Nanobody variants against a bacterial 10 kDa chaperonin

This site on the bacterial 10 kDa chaperonin mixes nonpolar side chains with charged ones, across strands and loops. A binder has to cover the greasy surface without stranding polar groups away from water or a hydrogen-bond partner. All structures and changes in binding here are computed, not measured.

Target sequence: MLEGKKILPNKILVKRVIIKKDRTDSGIIIPDMAEEVTFVGEVILVGDVPAKLQEPIKIGDRVMYPPRAFQKVRVDDIDYALLNYTDVLLFW

Starting nanobody: QVQLVESGGGLVQAGGSLRLSCAASGFTVSSNVMHWYRQAPGKEREWVAAIGVVPDNAHYADSVKGRFTISRDNAKNTVYLQMNSLKPEDTAVYYCNVLIVRGRDQVDVYWGQGTQVTVSS

Predicted complex (target, then binder):
């Protein structure tokens, strides 16, 4: 899919994972706005980063990032988000 | 039971300062990503600031950079938004939220009730 493609140092390429807020057990419907505020991506490519993190972010990890902190990158009709390493809020 | 309660809003003149608080219960603020959002009348809710966990860092919308500061006090389980050099366009209801990771692809979002900030010219 992204064969042979590389990214610059301090960059992380992710594919956004759509996270929806489930309804409560009582069946109460949660407003759509939850989807617009949750930005989580699967790490596809990782550029070289400074050794400030004790655990490096790896391909396949999930990262949470701020709204509007990414550039849209389209490859082969698939949308990706390009982030700076410093924009990651949490990874797992 | 997750709860978020915003406070500290009010009426202030342009150029003034306010400090908003988001008191949390049912989770720890040090272990979860938290945001501030705001919503002006007739407009969509817009993102203002975020505070991360790993790494522990802060991020801001361009419209508030250099004027607003997000921080947390782990002992009080509270997140703050220090707002300086306020402008009339900062007038809005301010909301905090928390994003709690429940599984690999499961994130729950909780919101507070909001606190009104009004900046007069």
């Amino acid at each position: 899919m992204l064969e042979g493609k590389k990214i610059l140092p301090n960059k992380i390429l992710v594919k956004r994972v759509i996270i929806k807020k489930d309804r409560t057990d009582s069946g109460i419907i949660i407003p759509d706005m939850a989807e617009e505020v949750t930005f989580v991506g699967e790490v596809i490519l990782v550029g070289d980063v400074p050794a400030k993190l004790q655990e490096p972010i790896k391909i396949g990890d999930r990262v949470m990032y701020p709204p509007r902190a990414f550039q849209k990158v389209r490859v082969d009709d698939i949308d990706y988000a390009l982030l700076n390493y410093t924009d990651v809020l949490l990874f797992w | 039971q997750v709860q978020l309660v915003e406070s500290g809003g009010g009426l202030v003149q342009a150029g003034g300062s306010l400090r908003l608080s988001c008191a949390a219960s049912g989770f720890t603020v040090s272990s979860n990503v938290m945001h501030w959002y705001r919503q002006a009348p007739g407009k969509e809710r817009e993102w203002v600031a975020a505070i991360g966990v790993v790494p522990d860092n802060a991020h801001y919308a361009d419209s508030v950079k250099g004027r607003f500061t997000i921080s947390r006090d782990n002992a009080k389980n509270t997140v703050y938004l220090q707002m300086n050099s306020l402008k009339p366009e900062d007038t809005a209801v301010y909301y905090c939220n928390v994003l709690i990771v429940r599984g690999r692809d499961q994130v729950d979002v909780y919101w507070g009730q909001g606190t009104q900030v009004t900046v007069s010219s």

Numbering is sequential along each chain, not by an antibody scheme. In the starting model, the binder's CDR1 and CDR2 loops meet target Leu89 and Leu90, while CDR3 reaches target Arg62, Met64 and Trp92. Each mutation is made in the parent, meaning the best binder so far.

Variant 1. Given V33I, predicted binding to the target drops. Binder Val33, in CDR1, sits against target Met64, Leu89 and Leu90, and isoleucine touches the same three. Hydrogen bonds appear elsewhere, but the backbone bond from binder Val54 to target Leu89 is lost. The extra carbon may crowd a spot that valine already fills.

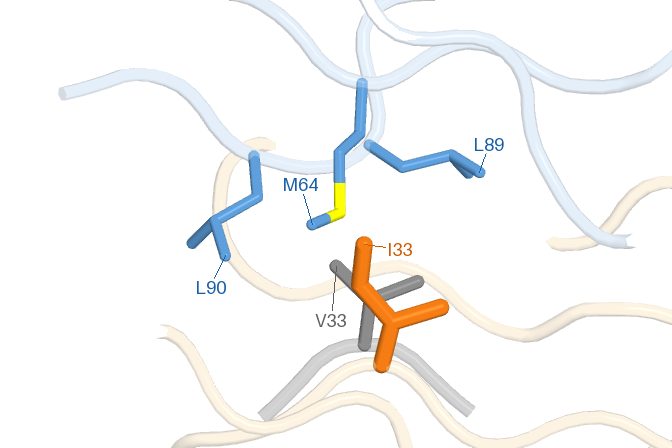
V33I, with the old side chain in gray, the new one in orange, and target Met64, Leu89 and Leu90 in blue. These views use one predicted model apiece and draw its polar contacts as dashes; the discussion ignores those that don't recur across predictions.

Variant 2. Following V33T, the modelled complex shows impaired binding. Threonine keeps contact with target Met64 and Leu89 but lets go of Leu90. It has nearly the shape of valine, so the likely cost is a hydroxyl replacing a methyl among nonpolar neighbours.

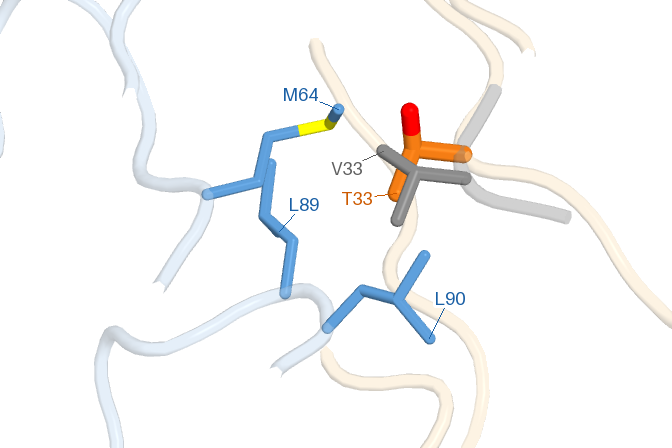
V33T beside target Met64, Leu89 and Leu90.

Variant 3. With R104G in place, the binder is predicted to underperform the parent. In CDR3, Arg104 hydrogen-bonds to the backbone of target Gly60 and lies against target Arg62. Glycine retains only the backbone bond to target Trp92. Relieving the repulsion between two arginines apparently does not repay the lost contacts, and glycine may also loosen the loop.

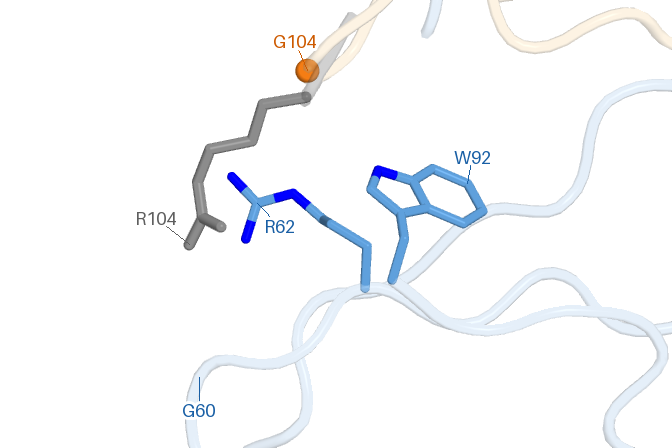
R104G with target Gly60, Arg62 and Trp92.

Variant 4. P55L is evaluated. Predicted verdict: neutral. Binder Pro55, in CDR2, only grazes target Val88 and Leu89, whereas leucine rests against target Tyr85 and Thr86. The added packing may be offset by the loss of proline's rigidity. The parent stays.

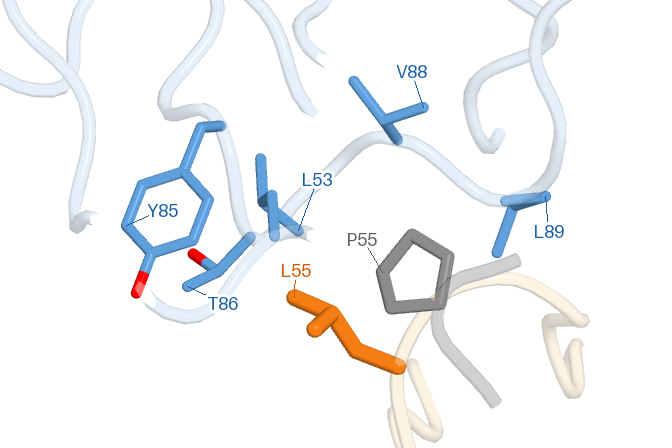
P55L with target Leu53, Tyr85, Thr86, Val88 and Leu89.

Variant 5. If V54N is tested, it is expected to come out behind the parent. Binder Val54 pairs backbone to backbone with target Leu89, while asparagine finds no lasting contact. Neighbouring binder Val53 also loses its hold on target Leu89 and Leu90. Valine favours an extended backbone, so it probably helps shape CDR2 for this pairing.

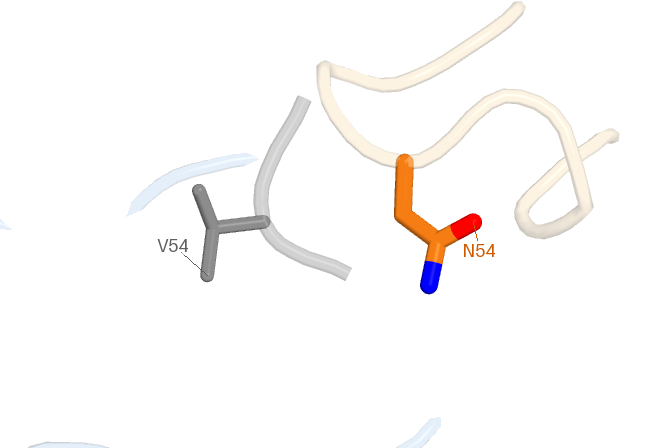
V54N, with the old binder laid onto the new pose and no target residue near enough to draw.

Variant 6. Given V101M, computed binding falls. Binder Val101, in CDR3, leans on target Trp92; methionine keeps that contact and reaches target Leu90 as well. However, binder Val54 loses its backbone bond to target Leu89, suggesting that the longer side chain gains its reach at the expense of CDR2.

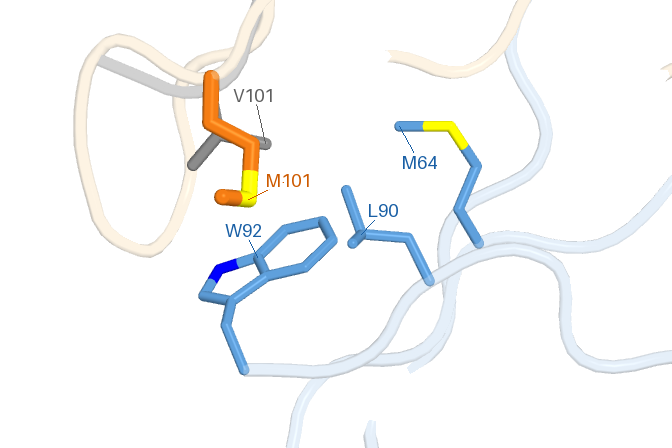
V101M near target Met64, Leu90 and Trp92.

Variant 7. Following H35M, the modelled complex shows improved binding. Binder His35, in CDR1, hardly reaches target Val37, Pro67 and Leu89. Methionine settles against that proline, whose nonpolar ring plausibly suits a flexible, greasy partner. Binder Pro55 also gains contact with target Val88, and binder Asp105 forms a backbone bond with target Lys20. This variant becomes the parent.

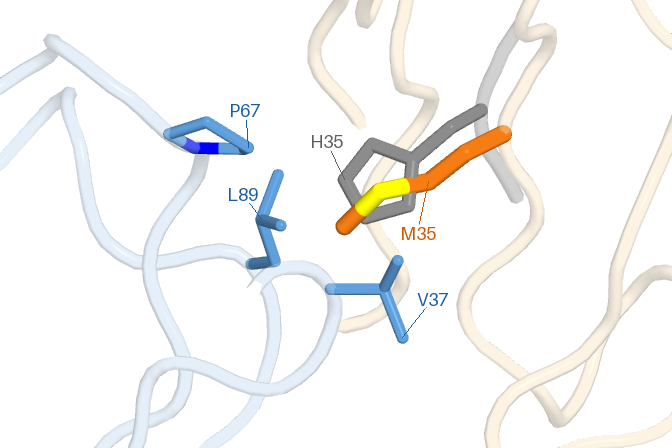
H35M with target Val37, Pro67 and Leu89.

Variant 8. With G103R in place, the binder is predicted to roughly match the parent. Glycine and arginine alike only brush target Trp92 from this CDR3 position, so the new charge finds no partner. A contact between binder Trp111 and target Met33 appears without evident benefit, and the mutation is not kept.

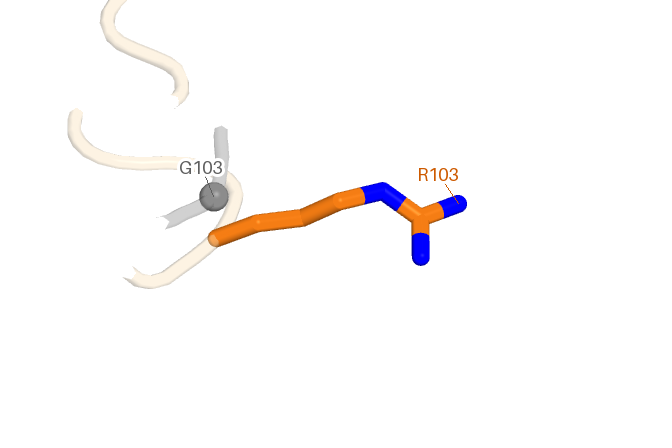
G103R, with no target residue close enough to draw.

Variant 9. V33I is evaluated again, now alongside Met35. Predicted verdict: a large loss. Isoleucine still touches target Met64, Leu89 and Leu90, but the binder shifts. Despite new contacts elsewhere, binder Met35 leaves target Pro67, and framework Trp47 leaves target Pro66 and Pro67. Extra bulk at position 33 seems to lever the binder off these prolines.

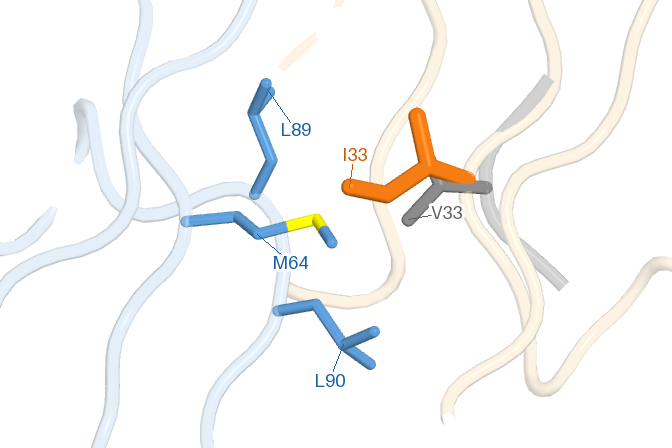
V33I with target Met64, Leu89 and Leu90.

Variant 10. If V33N is tested, it is expected to fall far behind the parent. Like threonine, asparagine keeps target Met64 and Leu89 but loses Leu90. In CDR2, Val54 and Pro55 give up contacts too. Burying an amide on this nonpolar patch probably costs hydration that nothing replaces.

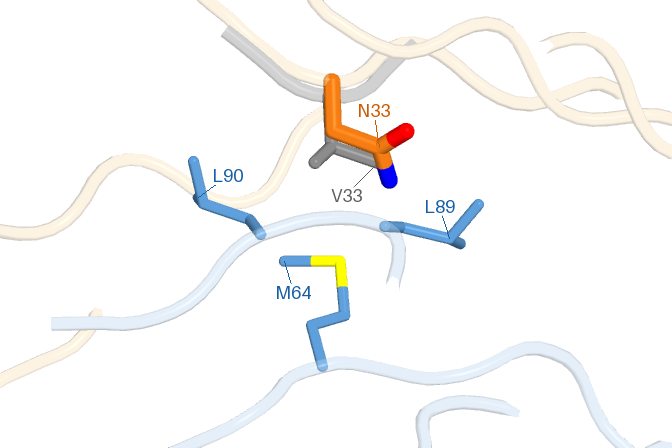
V33N beside target Met64, Leu89 and Leu90.

Variant 11. Given H59D, predicted binding stays about level. Binder His59, in CDR2, touches target Pro66, Asp87 and Leu89 and hydrogen-bonds to the backbone of target Thr86. Aspartate keeps the proline contact and forms a salt bridge with target Arg68, but sits near the like charge of target Asp87. Gains and costs seem to cancel, and histidine stays.

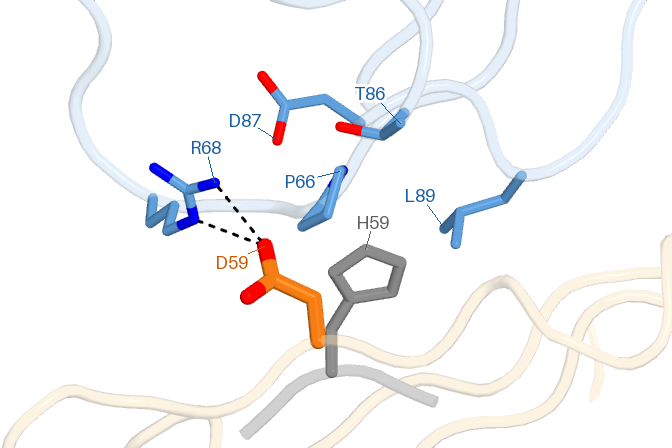
H59D among target Pro66, Arg68, Thr86, Asp87 and Leu89.

Variant 12. Following V101D, the modelled complex shows severely impaired binding. Aspartate still lies against target Trp92, but a carboxylate is costly to strip of water and is probably a poor substitute for valine beside that ring. Binder Arg104 also loses its bond to target Gly60, and CDR2 loses packing against target Val88 and Phe91.

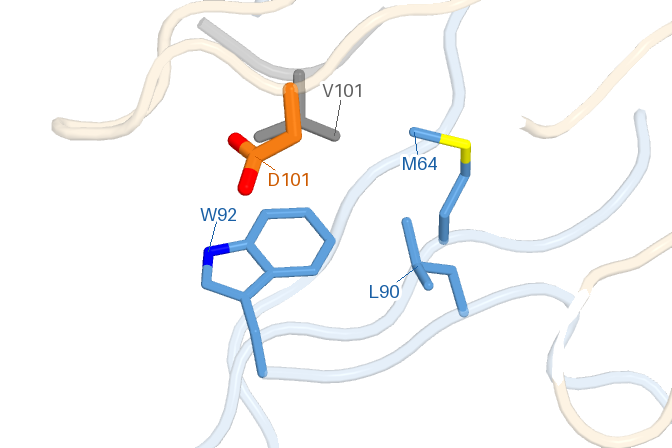
V101D near target Met64, Leu90 and Trp92.

Variant 13. With V109H in place, the binder is predicted to trail the parent. This CDR3 position trades nonpolar contact with target Val37 for packing and a hydrogen bond at target Thr38. Binder Leu99 loses its own contact with that threonine, and binder Met35 comes off target Pro67. The larger ring may displace more than it contributes.

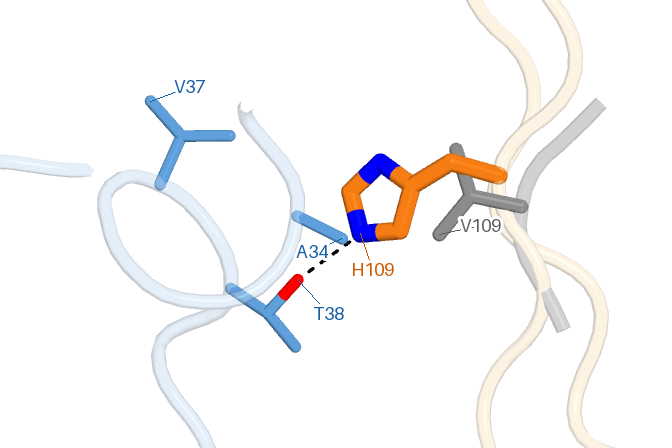
V109H with target Ala34, Val37 and Thr38.

Variant 14. L99E is evaluated. Predicted verdict: a loss. Binder Leu99, in CDR3, touches target Thr38 and Met64; glutamate keeps both and adds a hydrogen bond to the threonine. Placing a charge against methionine may outweigh that bond. The binder also loses contacts at Met35, Tyr37 and Val54.

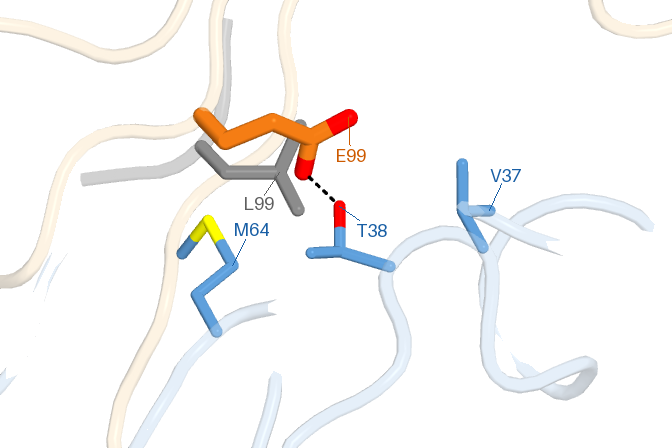
L99E with target Val37, Thr38 and Met64.

Variant 15. If M35E is tested, it is expected to come out ahead of the parent. Binder position 35 exchanges packing against target Pro67 for a hydrogen bond to target Thr38, and the binder repositions. Its Val107 gains a backbone bond with target Ile19, its Gly103 bonds to target Trp92, and framework Arg45 meets target Ile28. These appear to outweigh contacts lost at target Val37 and Leu89, so the benefit may lie in the whole new arrangement. This variant becomes the parent.

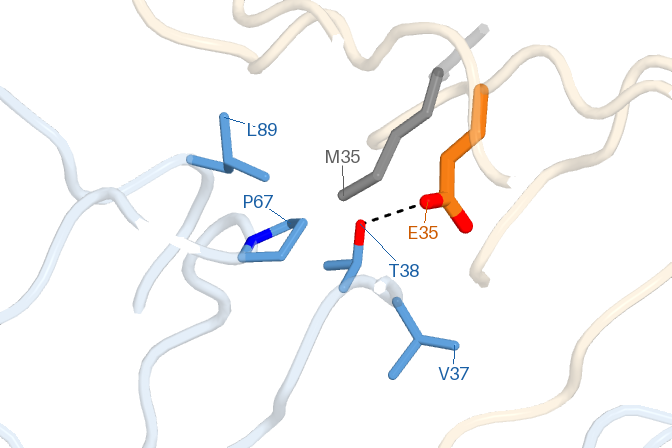
M35E with target Val37, Thr38, Pro67 and Leu89.

Variant 16. Given E35Q, predicted binding drops. Glutamine bonds to the backbone of target Val37 instead of to Thr38. Several earlier contacts return, while binder Arg45 leaves target Ile28 and binder Val107 loses its backbone bond to target Ile19. Since the two side chains are similar in size, the carboxylate seems to support the parent's arrangement, although it shows no salt bridge to the target.

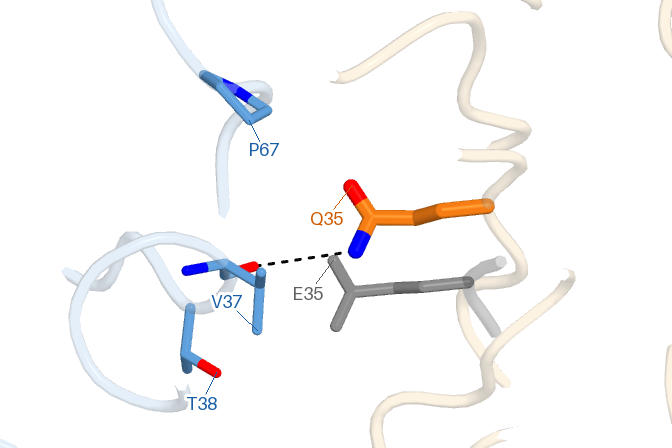
E35Q with target Val37, Thr38 and Pro67.

Variant 17. Following Y110T, the modelled complex binds less well. Binder Tyr110, in CDR3, lies against target Arg23, whereas threonine makes no persistent contact. Framework Arg45 and Trp111 both lose target Ile28. The broad aromatic ring probably helps hold this target loop against the binder.

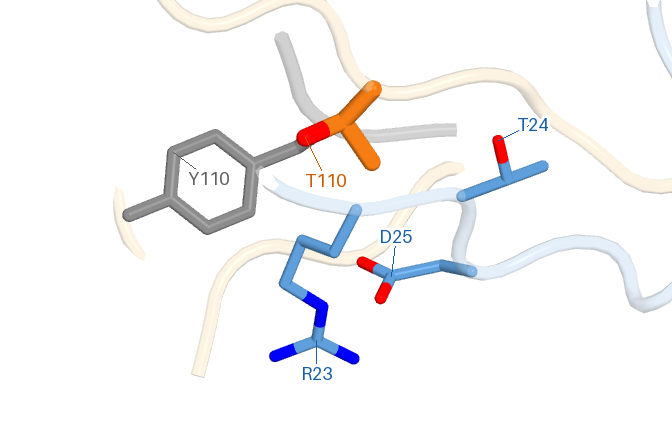
Y110T with target Arg23, Thr24 and Asp25.

The best design overall is variant 15, which differs from the start only by H35E, reached by way of methionine. It is predicted to bind better than the starting nanobody, and its interface is modelled with confidence.

Final sequence: QVQLVESGGGLVQAGGSLRLSCAASGFTVSSNVMEWYRQAPGKEREWVAAIGVVPDNAHYADSVKGRFTISRDNAKNTVYLQMNSLKPEDTAVYYCNVLIVRGRDQVDVYWGQGTQVTVSS

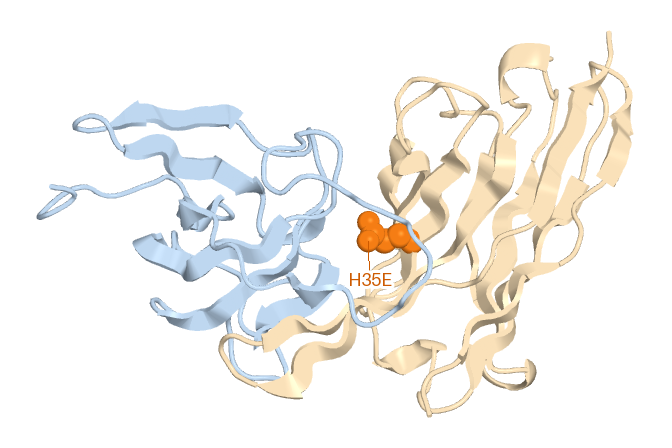
The whole final complex, with the target in pale blue, the binder in pale orange and the H35E side chain as orange spheres.

The predictions favour a binder that covers target Met64, Leu89, Leu90 and Trp92 with closely fitting nonpolar side chains: valine at binder positions 33 and 101, and leucine at 99. Beside this core, glutamate is the preferred residue of those tried at 35, where it hydrogen-bonds to target Thr38. Backbone pairing extends the interface, joining binder Val53 to target Leu89, and binder Val107 and Val109 to the target stretch from Ile19 to Arg23. The models also favour keeping binder Val54 in CDR2, Arg104 for its bond to target Gly60, and the Tyr110 ring against target Arg23.

They disfavour extra bulk or polarity at binder positions 33 and 101, a carboxylate at 99, asparagine at 54 and histidine at 109. The substitutions tried at 55, 59 and 103 make little predicted difference. A new hydrogen bond alone is a poor guide: mutations at 35, 99 and 109 each form one with target Thr38, yet only glutamate at 35 improves predicted binding. Each new contact needs weighing against what the rest of the interface gains or gives up.